The target is the universal stress protein from a Deltaproteobacteria bacterium.

Target sequence: MLLARVLSVSEEVAVGEKVSKILAPTDLSRLSRAAVRYALEMGRDQNAAVIVYNVINEEGAWFDKDDRLNPASALLPPQKERLHEFLRDNFADLIGKVEVTELVEAGVPHNKIVQKAEDEKADMIIMSTHGRTGFEQVLLGSVTAKVVARAPCPVLSIRPPKSEPK

Starting minibinder: MKKLEKVKVFVVKLKDPDTDYEFDFYFPPKLKSKEEIKELFEERYGDDFELEEITLEIWVEDEEEEE

Backbone model:
């Protein structure tokens, strides 16, 4: 199966060494499921740790009527629950078989992702893209493009076929 | 203020012929040479991959916009 070959090549394309740590950003969408699954499967098969990383975009944060700033901190507990549920609901077959760290932070997503990969010395970032598929690779999503431009390690993008629903 | 930044990166494209899943391996600037990348993927896939250089156009905020 090509999946096993892709995982093996991913090990070699990491920054010069065996893949030991994978950063898998997710916005908890259906489109991110394929990337998270591959990250978890690679972590299981390569004995690498996987950080499943959600960044609450501060642009979505709000201030209450009294100027009390607590947009990101107020969202962290419920978002940690959503990330946990996302993993349990979609990847229960993998969670007990790979070292997984669930992490939620708030900030500008591309900055936080690049910084996290640097701080954790990630060997690879595995994330989805919002670009067009098919014969024209026109656009990456803006977050993914900014991560690719600045990441300290290779970035793997995984897209399901266009004929898949939803 | 936003600025348009143009960044050249290498991408290797693979497609699983059984599932049609697509895999794009992006190599940020200065991480690996084109020759290193080509050799790595040729060893595993022969001619069954595409390697190209692409230019990303991204809008960047001024990093010193802290007032």
């Amino acid at each position: 199966m090509l999946l096993a070959r892709v995982l093996s090549v991913s090990e070699e394309v990491a920054v010069g060494e065996k893949v030991s740590k994978i950063l898998a950003p997710t916005d908890l969408s259906r489109l991110s499921r394929a990337a998270v699954r591959y990250a978890l499967e690679m972590g299981r098969d390569q004995n690498a740790a996987v950080i499943v990383y959600n960044v609450i975009n501060e642009e979505g944060a709000w201030f209450d009527k009294d100027d009390r700033l607590n947009p990101a901190s107020a969202l962290l507990p419920p978002q940690k629950e959503r990330l946990h549920e996302f993993l349990r609901d979609n990847f229960a077959d993998l969670i007990g078989k790979v070292e997984v760290t669930e992490l939620v932070e708030a900030g500008v997503p591309h900055n936080k992702i690049v910084q996290k990969a640097e701080d954790e010395k990630a060997d690879m970032i595995i994330m989805s893209t919002h670009g067009r598929t098919g014969f024209e690779q026109v656009l990456l999503g803006s977050v993914t493009a900014k991560v690719v431009a600045r990441a300290p390690c290779p970035v793997l993008s995984i897209r399901p076929p266009k004929s898949e629903p939803k | 203020m936003k600025k348009l930044e143009k960044v050249k990166v290498f991408v290797v494209k693979l497609k699983d012929p059984d599932t049609d899943y697509e895999f794009d391996f992006y190599f940020p600037p200065k991480l690996k040479s084109k020759e290193e990348i080509k050799e790595l993927f040729e060893e595993r896939y022969g001619d069954d991959f595409e390697l190209e250089e692409i230019t990303l156009e991204i809008w960047v905020e001024d990093e010193e916009e802290e007032e």

All structures and binding changes described here are computational predictions, not experimental observations.

## Variant 1: Pro28Leu/Phe41Tyr

In the starting binder, loop residue Pro28 touched target Val148, Ala151 and Cys153, while helix residue Phe41 met target Val9 and Val13. Predicted binding was essentially unchanged, so the starting design remained the current lead. Leu28 reached target Ala149 and Arg150 instead, and Tyr41 kept only Val13, suggesting an exchange of contacts with little net gain.

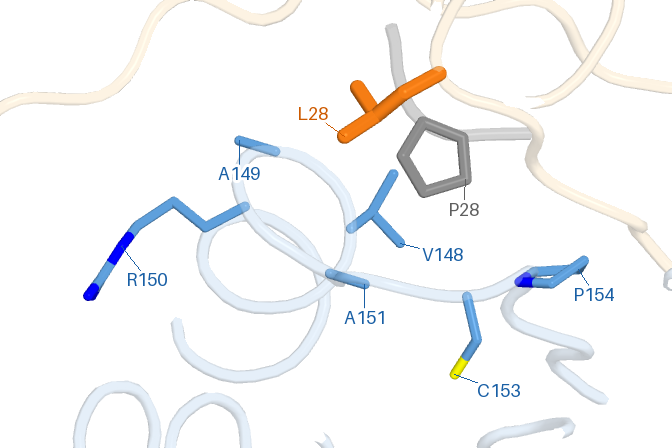
Pro28Leu, with the old side chain gray, the new one orange, and target residues including Val148, Ala149 and Arg150 blue. Only one of the repeated predictions is pictured each time, with dashes for its possible hydrogen bonds; the discussion ignores those that don't recur across predictions.

## Variant 2: Val7Leu/Arg44Tyr

Val7, on the binder's first strand, touched target Ala149; helix residue Arg44 hydrogen-bonded to target Ser8 and formed a salt bridge with Glu12. The modelled interface deteriorated. Leu7 still met Ala149, and Tyr44 lay against target Ser8, Val9 and Glu12 without those polar links. Either bulkier replacement may have fitted poorly.

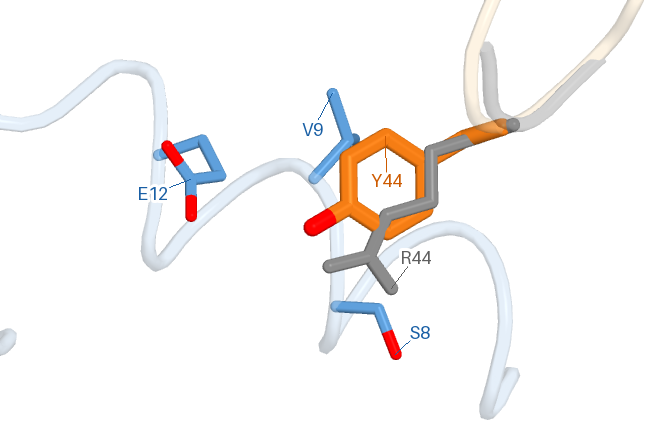
Arg44Tyr beside target Ser8, Val9 and Glu12.

## Variant 3: Tyr21Trp/Lys32Ser

Tyr21, on the binder's second strand, rested against target Ile158, Pro160 and Pro161, while loop residue Lys32 grazed target Val13 and Ala14. The pair was predicted to diminish binding. Trp21 additionally reached target Leu2, Ala34 and Arg159, Ser32 stayed peripheral, and binder Leu56 lost target Ala145. The contacts offered no clear explanation.

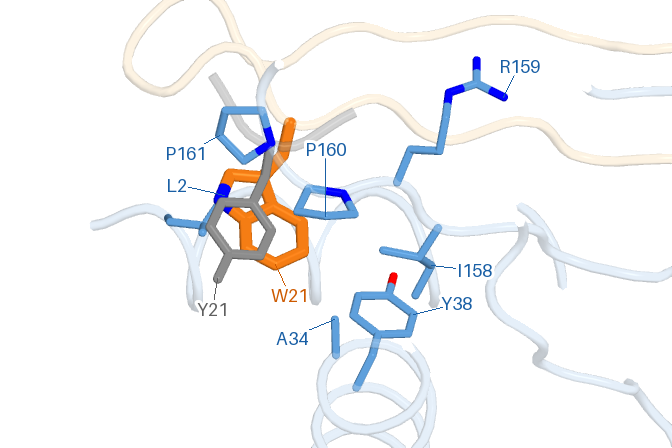
Tyr21Trp among target Leu2, Ala34 and Ile158 to Pro161.

## Variant 4: Phe25Ala/Leu31Phe

The binder's second-strand Phe25 contacted target Val13 and Leu156, and its loop residue Leu31 contacted target Cys153 and Pro154. Predicted binding diminished. Ala25 hardly reached the target, whereas Phe31 kept leucine's partners and added target Val15. Lost hydrophobic cover at position 25 or crowding in the loop could have been responsible.

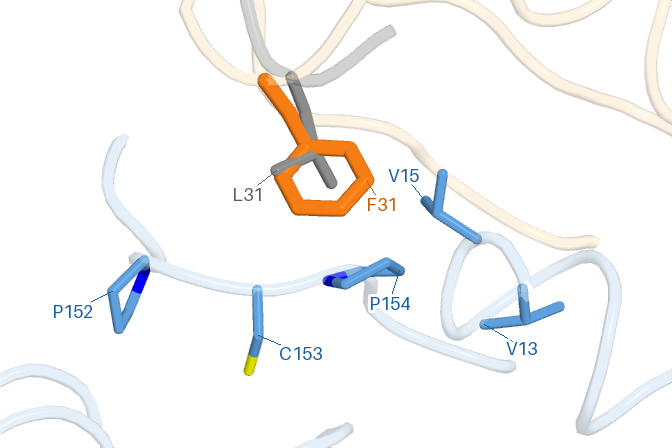
Leu31Phe near target Val15, Cys153 and Pro154.

## Variant 5: Asp20Ser/Tyr45Glu

Binder Asp20, on the second strand, touched target Pro161. Helix residue Tyr45 lay against target Arg5 and Val9, hydrogen-bonding to the Arg5 backbone. The modelled interface held about level, and neither edit was kept. Binder Glu45 and Asp48 formed salt bridges with Arg5, perhaps offsetting the lost hydrogen bond and Ser20's fainter contact.

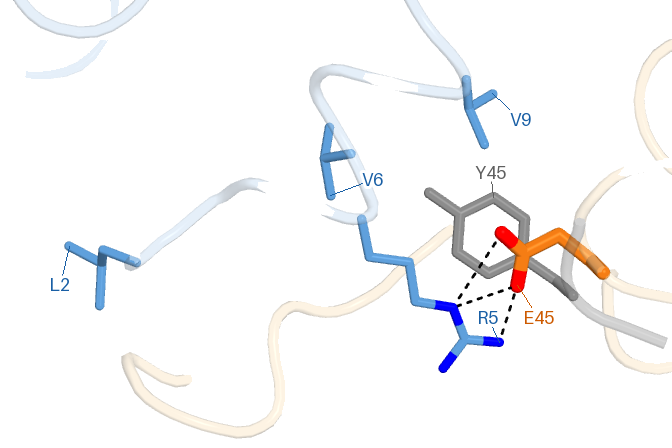
Tyr45Glu beside target Arg5 and Val9.

## Variant 6: Leu31Val/Phe41Met

Leu31 held the binder's loop against target Cys153 and Pro154, and Phe41 linked its helix to target Val9 and Val13. With both replaced, the modelled interface deteriorated. The new residues kept those partners, but binder Pro28 lost target Cys153 and binder Leu56 lost target Ala145. Shape probably mattered as well as hydrophobicity.

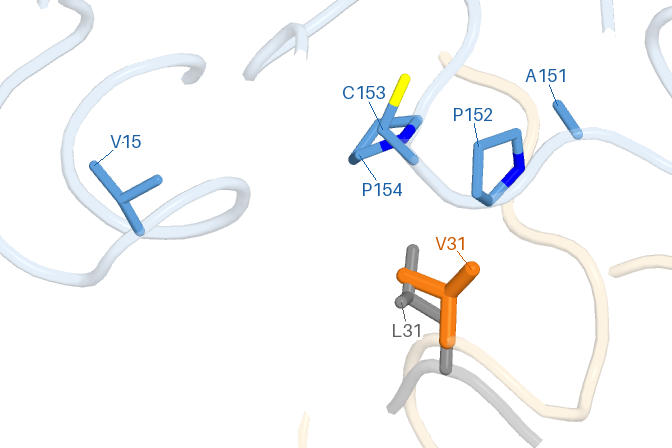
Leu31Val against target Pro152, Cys153 and Pro154.

## Variant 7: Phe25Val/Arg44Gln

Binder Phe25 had touched target Val13 and Leu156, and binder Arg44 had engaged target Ser8, Val9 and Glu12. Predicted binding barely moved, leaving the current lead in place. Val25 retained Leu156, while Gln44 settled against Val13. Apparently neither the ring at position 25 nor the salt bridge to Glu12 was essential.

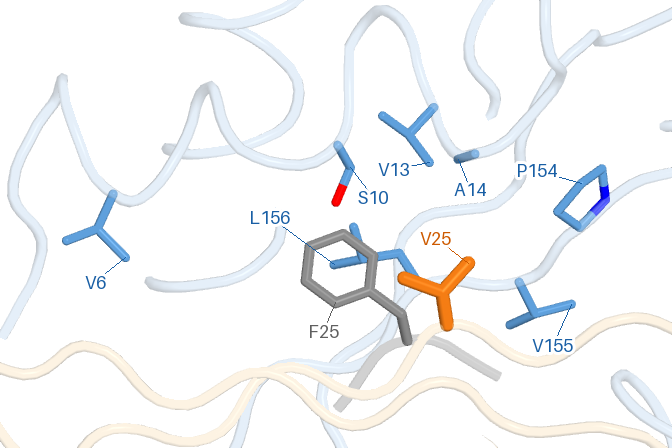
Phe25Val near target Val13 and Leu156.

## Variant 8: Lys13Arg/Pro28Leu

Lys13, on the binder's first strand, only brushed target Gln137; loop residue Pro28 sat against target Val148, Ala151 and Cys153. These edits were predicted to boost binding, and the variant became the current lead.

Arg13 formed a salt bridge with target Glu136, though it also approached the positively charged target Arg159. Leu28 again met target Ala149 and Arg150. Arginine's reach, leucine's larger nonpolar surface or both may have helped; neither edit was tested alone.

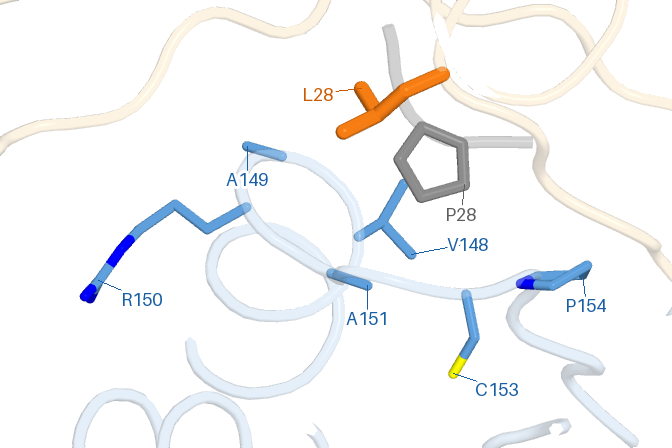
Pro28Leu beside target Val148, Ala149, Arg150 and Cys153.

## Variant 9: Leu31Glu/Leu40Ala

In the current lead, Leu31 covered target Pro152, Cys153 and Pro154, and helix residue Leu40 touched target Val13. The modelled interface deteriorated. Glu31 hydrogen-bonded to the Cys153 backbone but lost the prolines, and Ala40 scarcely reached Val13. The polar contact probably could not repay the lost hydrophobic packing.

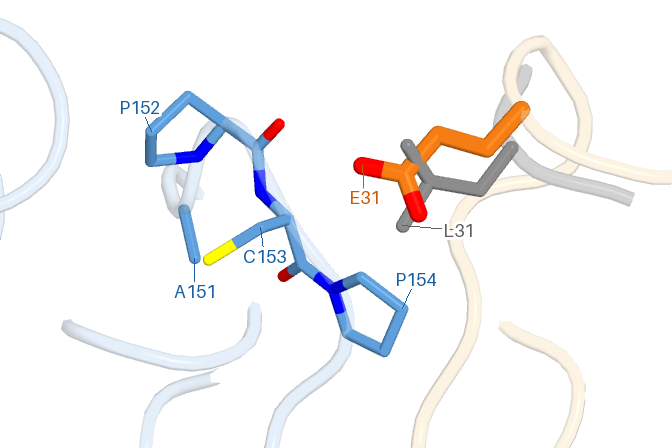
Leu31Glu against target Pro152, Cys153 and Pro154.

## Variant 10: Phe27Tyr/Phe41Tyr

Phe27, ending the binder's second strand, contacted target Val13 and Pro154; binder Phe41 contacted target Val9 and Val13. No appreciable change in binding was predicted, and the edits were dropped. Tyr27 kept Pro154, while Tyr41 merely skimmed target Ala14. A salt bridge between binder Glu5 and target Arg150 appeared as Arg13's disappeared, possibly balancing the losses.

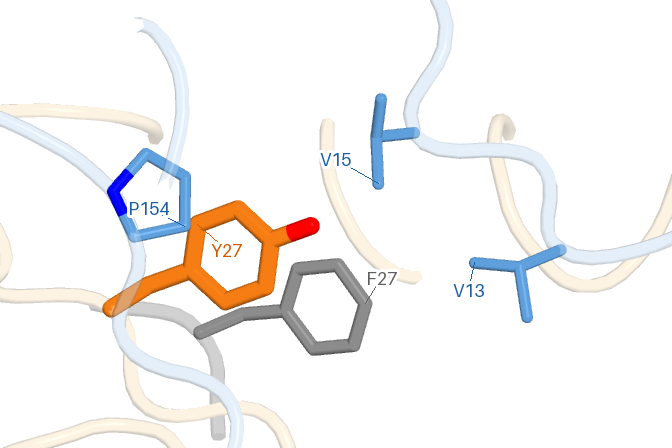
Phe27Tyr near target Val13, Val15 and Pro154.

## Variant 11: Tyr21Glu/Phe23Gly

On the binder's second strand, Tyr21 covered target Ile158, Pro160 and Pro161, and Phe23 nestled among target Val6, Tyr38, Leu156 and Ile158. Replacing both was predicted to diminish binding. Glu21 and Gly23 made only glancing contacts, although binder Tyr26 gained a hydrogen bond to target Glu136. Removing the rings likely uncovered a hydrophobic patch, and glycine may also have loosened the strand.

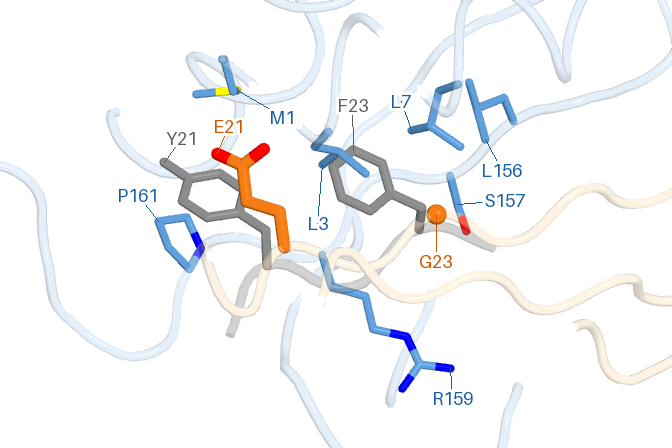
Tyr21Glu/Phe23Gly with target Leu3, Leu7, Leu156, Arg159 and Pro161.

## Variant 12: Asp16Tyr/Leu31Asn

First-strand Asp16 had no consistent target partner in the current lead, whereas Leu31 spanned target Pro152 to Pro154. The modelled interface deteriorated. Tyr16 found no lasting partner either, and Asn31 traded leucine's packing for a hydrogen bond to the backbone of target Ala151. A polar residue on this nonpolar patch seemed the likelier cause, though it was not isolated.

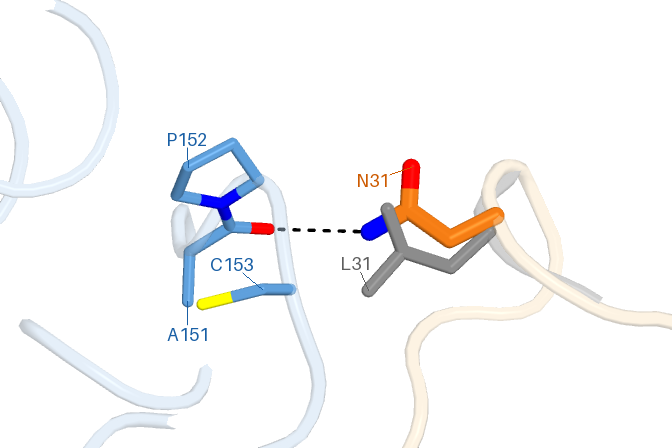
Leu31Asn near target Ala151, Pro152 and Cys153, with the old binder overlaid on the new pose.

## Variant 13: Arg44Gln/Leu56Ile

Binder Arg44 engaged target Arg5, Ser8, Val9 and Glu12, and third-strand Leu56 touched target Val148. Predicted binding stayed about the same, so the current lead stood. Gln44 largely withdrew from the target, while Ile56 preserved the Val148 contact. Arginine's polar links again looked dispensable, and isoleucine seemed an adequate substitute for leucine.

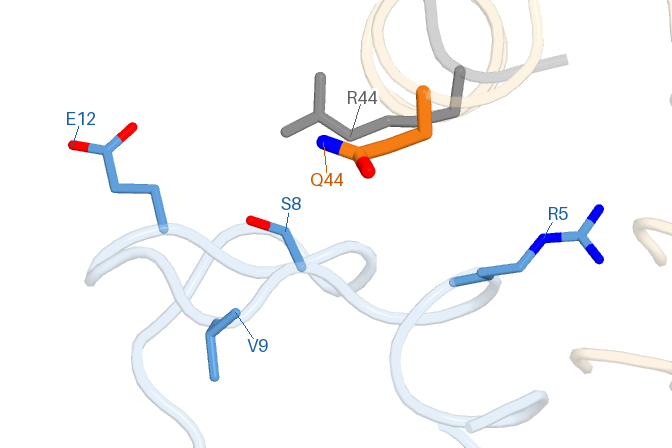
Arg44Gln beside target Arg5, Ser8, Val9 and Glu12.

## Variant 14: Arg13Glu/Asp16Gln

On the binder's first strand, Arg13 paired with target Glu136 near target Arg159, and Asp16 lacked a stable contact. The modelled interface neither improved nor deteriorated appreciably, and the edits were not retained. The binder shifted, with Glu13 forming a salt bridge to target Arg132 and Gln16 remaining unengaged. With both charges available nearby, this region apparently accommodated either kind of partner.

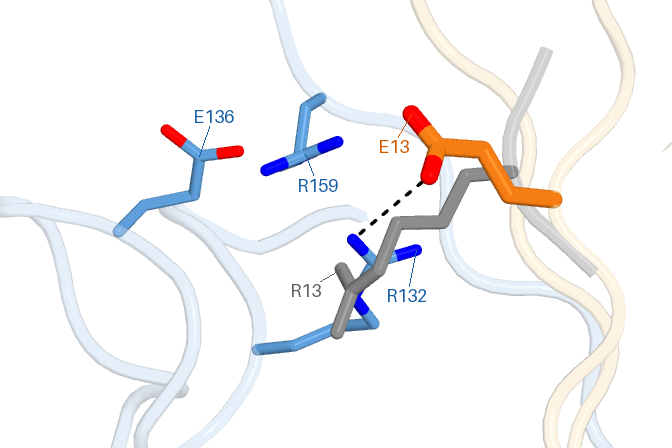
Arg13Glu among target Arg132, Glu136 and Arg159.

## Variant 15: Tyr26Asn/Leu56Ser

The binder's second-strand Tyr26 lay against target Leu140, Val148 and Ser157 and paired its backbone with target Val155; binder Leu56 also touched Val148. Predicted binding diminished. In a shifted pose, Asn26 kept the backbone pairing and added hydrogen bonds to Val155 and Ser157, but lost Leu140, while Ser56 disengaged. Nonpolar cover around Val148 was probably worth more than the added bonds.

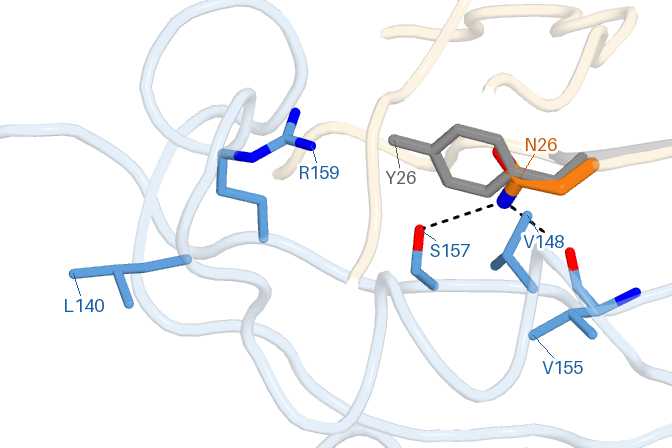
Tyr26Asn with target Leu140, Val148, Val155 and Ser157.

## Variant 16: Phe23Leu/Phe25Thr

These second-strand binder residues shared target Leu156, with Phe23 also touching target Val6, Tyr38 and Ile158, and Phe25 touching target Ser10 and Val13. The modelled interface deteriorated sharply. The binder could no longer be placed reliably, so new contacts could not be assigned. Losing both neighbouring rings may have stripped too much from the interface's hydrophobic core.

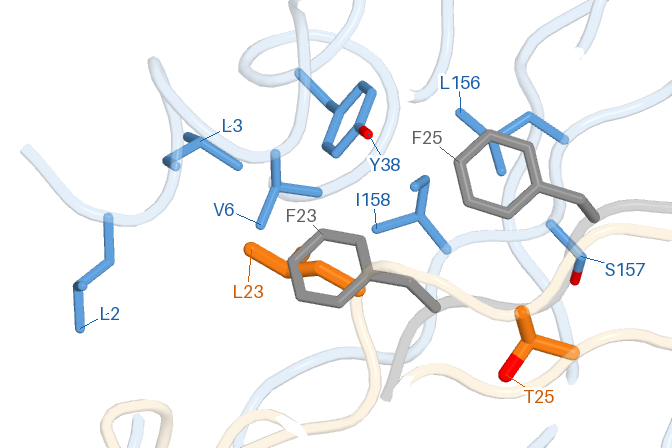
Phe23Leu/Phe25Thr with target Val6, Tyr38, Leu156 and Ile158.

## Variant 17: Phe41Ile/Glu61Asp

Binder Phe41 met target Val9 and Val13, while third-strand Glu61 lay near the similarly charged target Glu59. The variant was predicted to diminish binding. Ile41 kept only Val13, and Asp61 had no persistent contact. Tyrosine at position 41 had shed contacts without an evident penalty, so losing the aromatic shape may have mattered more than losing Val9.

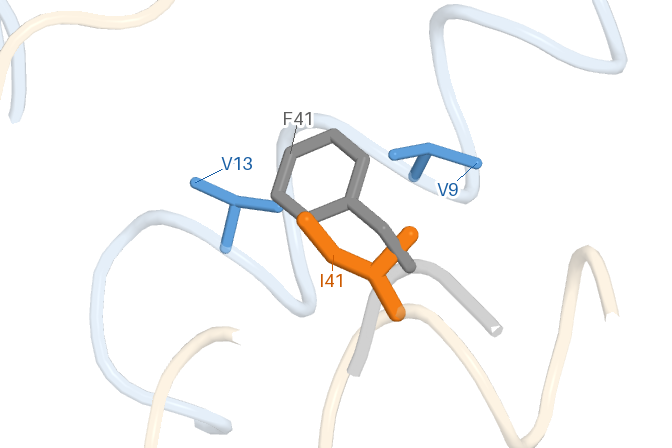
Phe41Ile beside target Val9 and Val13.

## Variant 18: Phe25Tyr/Phe27Tyr

Along the binder's second strand, Phe25 contacted target Ser10, Val13 and Leu156, and Phe27 contacted target Val13 and Pro154. The modelled interface improved, making this variant the current lead.

Tyr25 hydrogen-bonded to target Ser10 and Glu11 and rested against Ala14, Met124 and Leu156. Tyr27 kept Pro154 and hydrogen-bonded to the backbone of target Ala14. The hydroxyls likely added polar anchors while the rings preserved packing. Phe27Tyr had brought no gain alongside Phe41Tyr, but that comparison could not assign credit to either edit here.

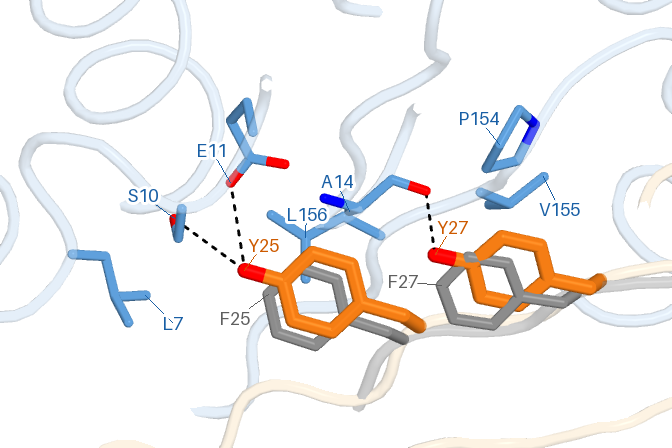
Phe25Tyr/Phe27Tyr with target Ser10, Glu11, Ala14, Pro154 and Leu156.

## Overall design and target preferences

The best design overall was variant 18, which carried Lys13Arg/Phe25Tyr/Phe27Tyr/Pro28Leu. Its interface was modelled with confidence, and it was predicted to bind better than the starting design.

Final sequence: MKKLEKVKVFVVRLKDPDTDYEFDYYYLPKLKSKEEIKELFEERYGDDFELEEITLEIWVEDEEEEE

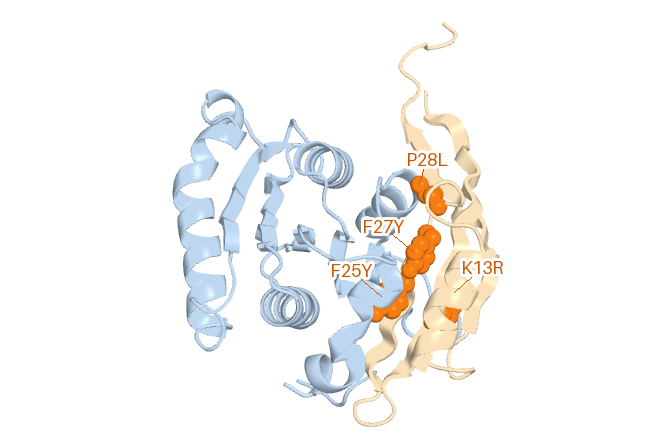
The final complex, with the target pale blue, the binder pale orange and side chains that differ from the start as orange spheres.

The predictions favored a binder strand paired with the target's strand, joining the backbones of binder Glu22, Asp24 and Tyr26 to target Arg159, Ser157 and Val155, with both acidic side chains forming salt bridges to Arg159. Aromatic residues along it appeared to carry the interface: Tyr21 and Phe23 around target Ile158, Tyr26 over target Leu140 and Val148, and tyrosines at 25 and 27 hydrogen-bonding to the target helix. Around this core, the preferred binder had leucines at 28 and 31, an aromatic residue at 41 and an aliphatic one at 56.

Peripheral salt bridges seemed less important: binder position 13 tolerated charge reversal, position 44 tolerated glutamine, and neither formed a salt bridge in the final model. Although paired edits left individual effects uncertain, the predictions argued against replacing binder Leu31, trading hydrophobic cover for small polar side chains and, above all, removing the rings at binder positions 23 and 25 together.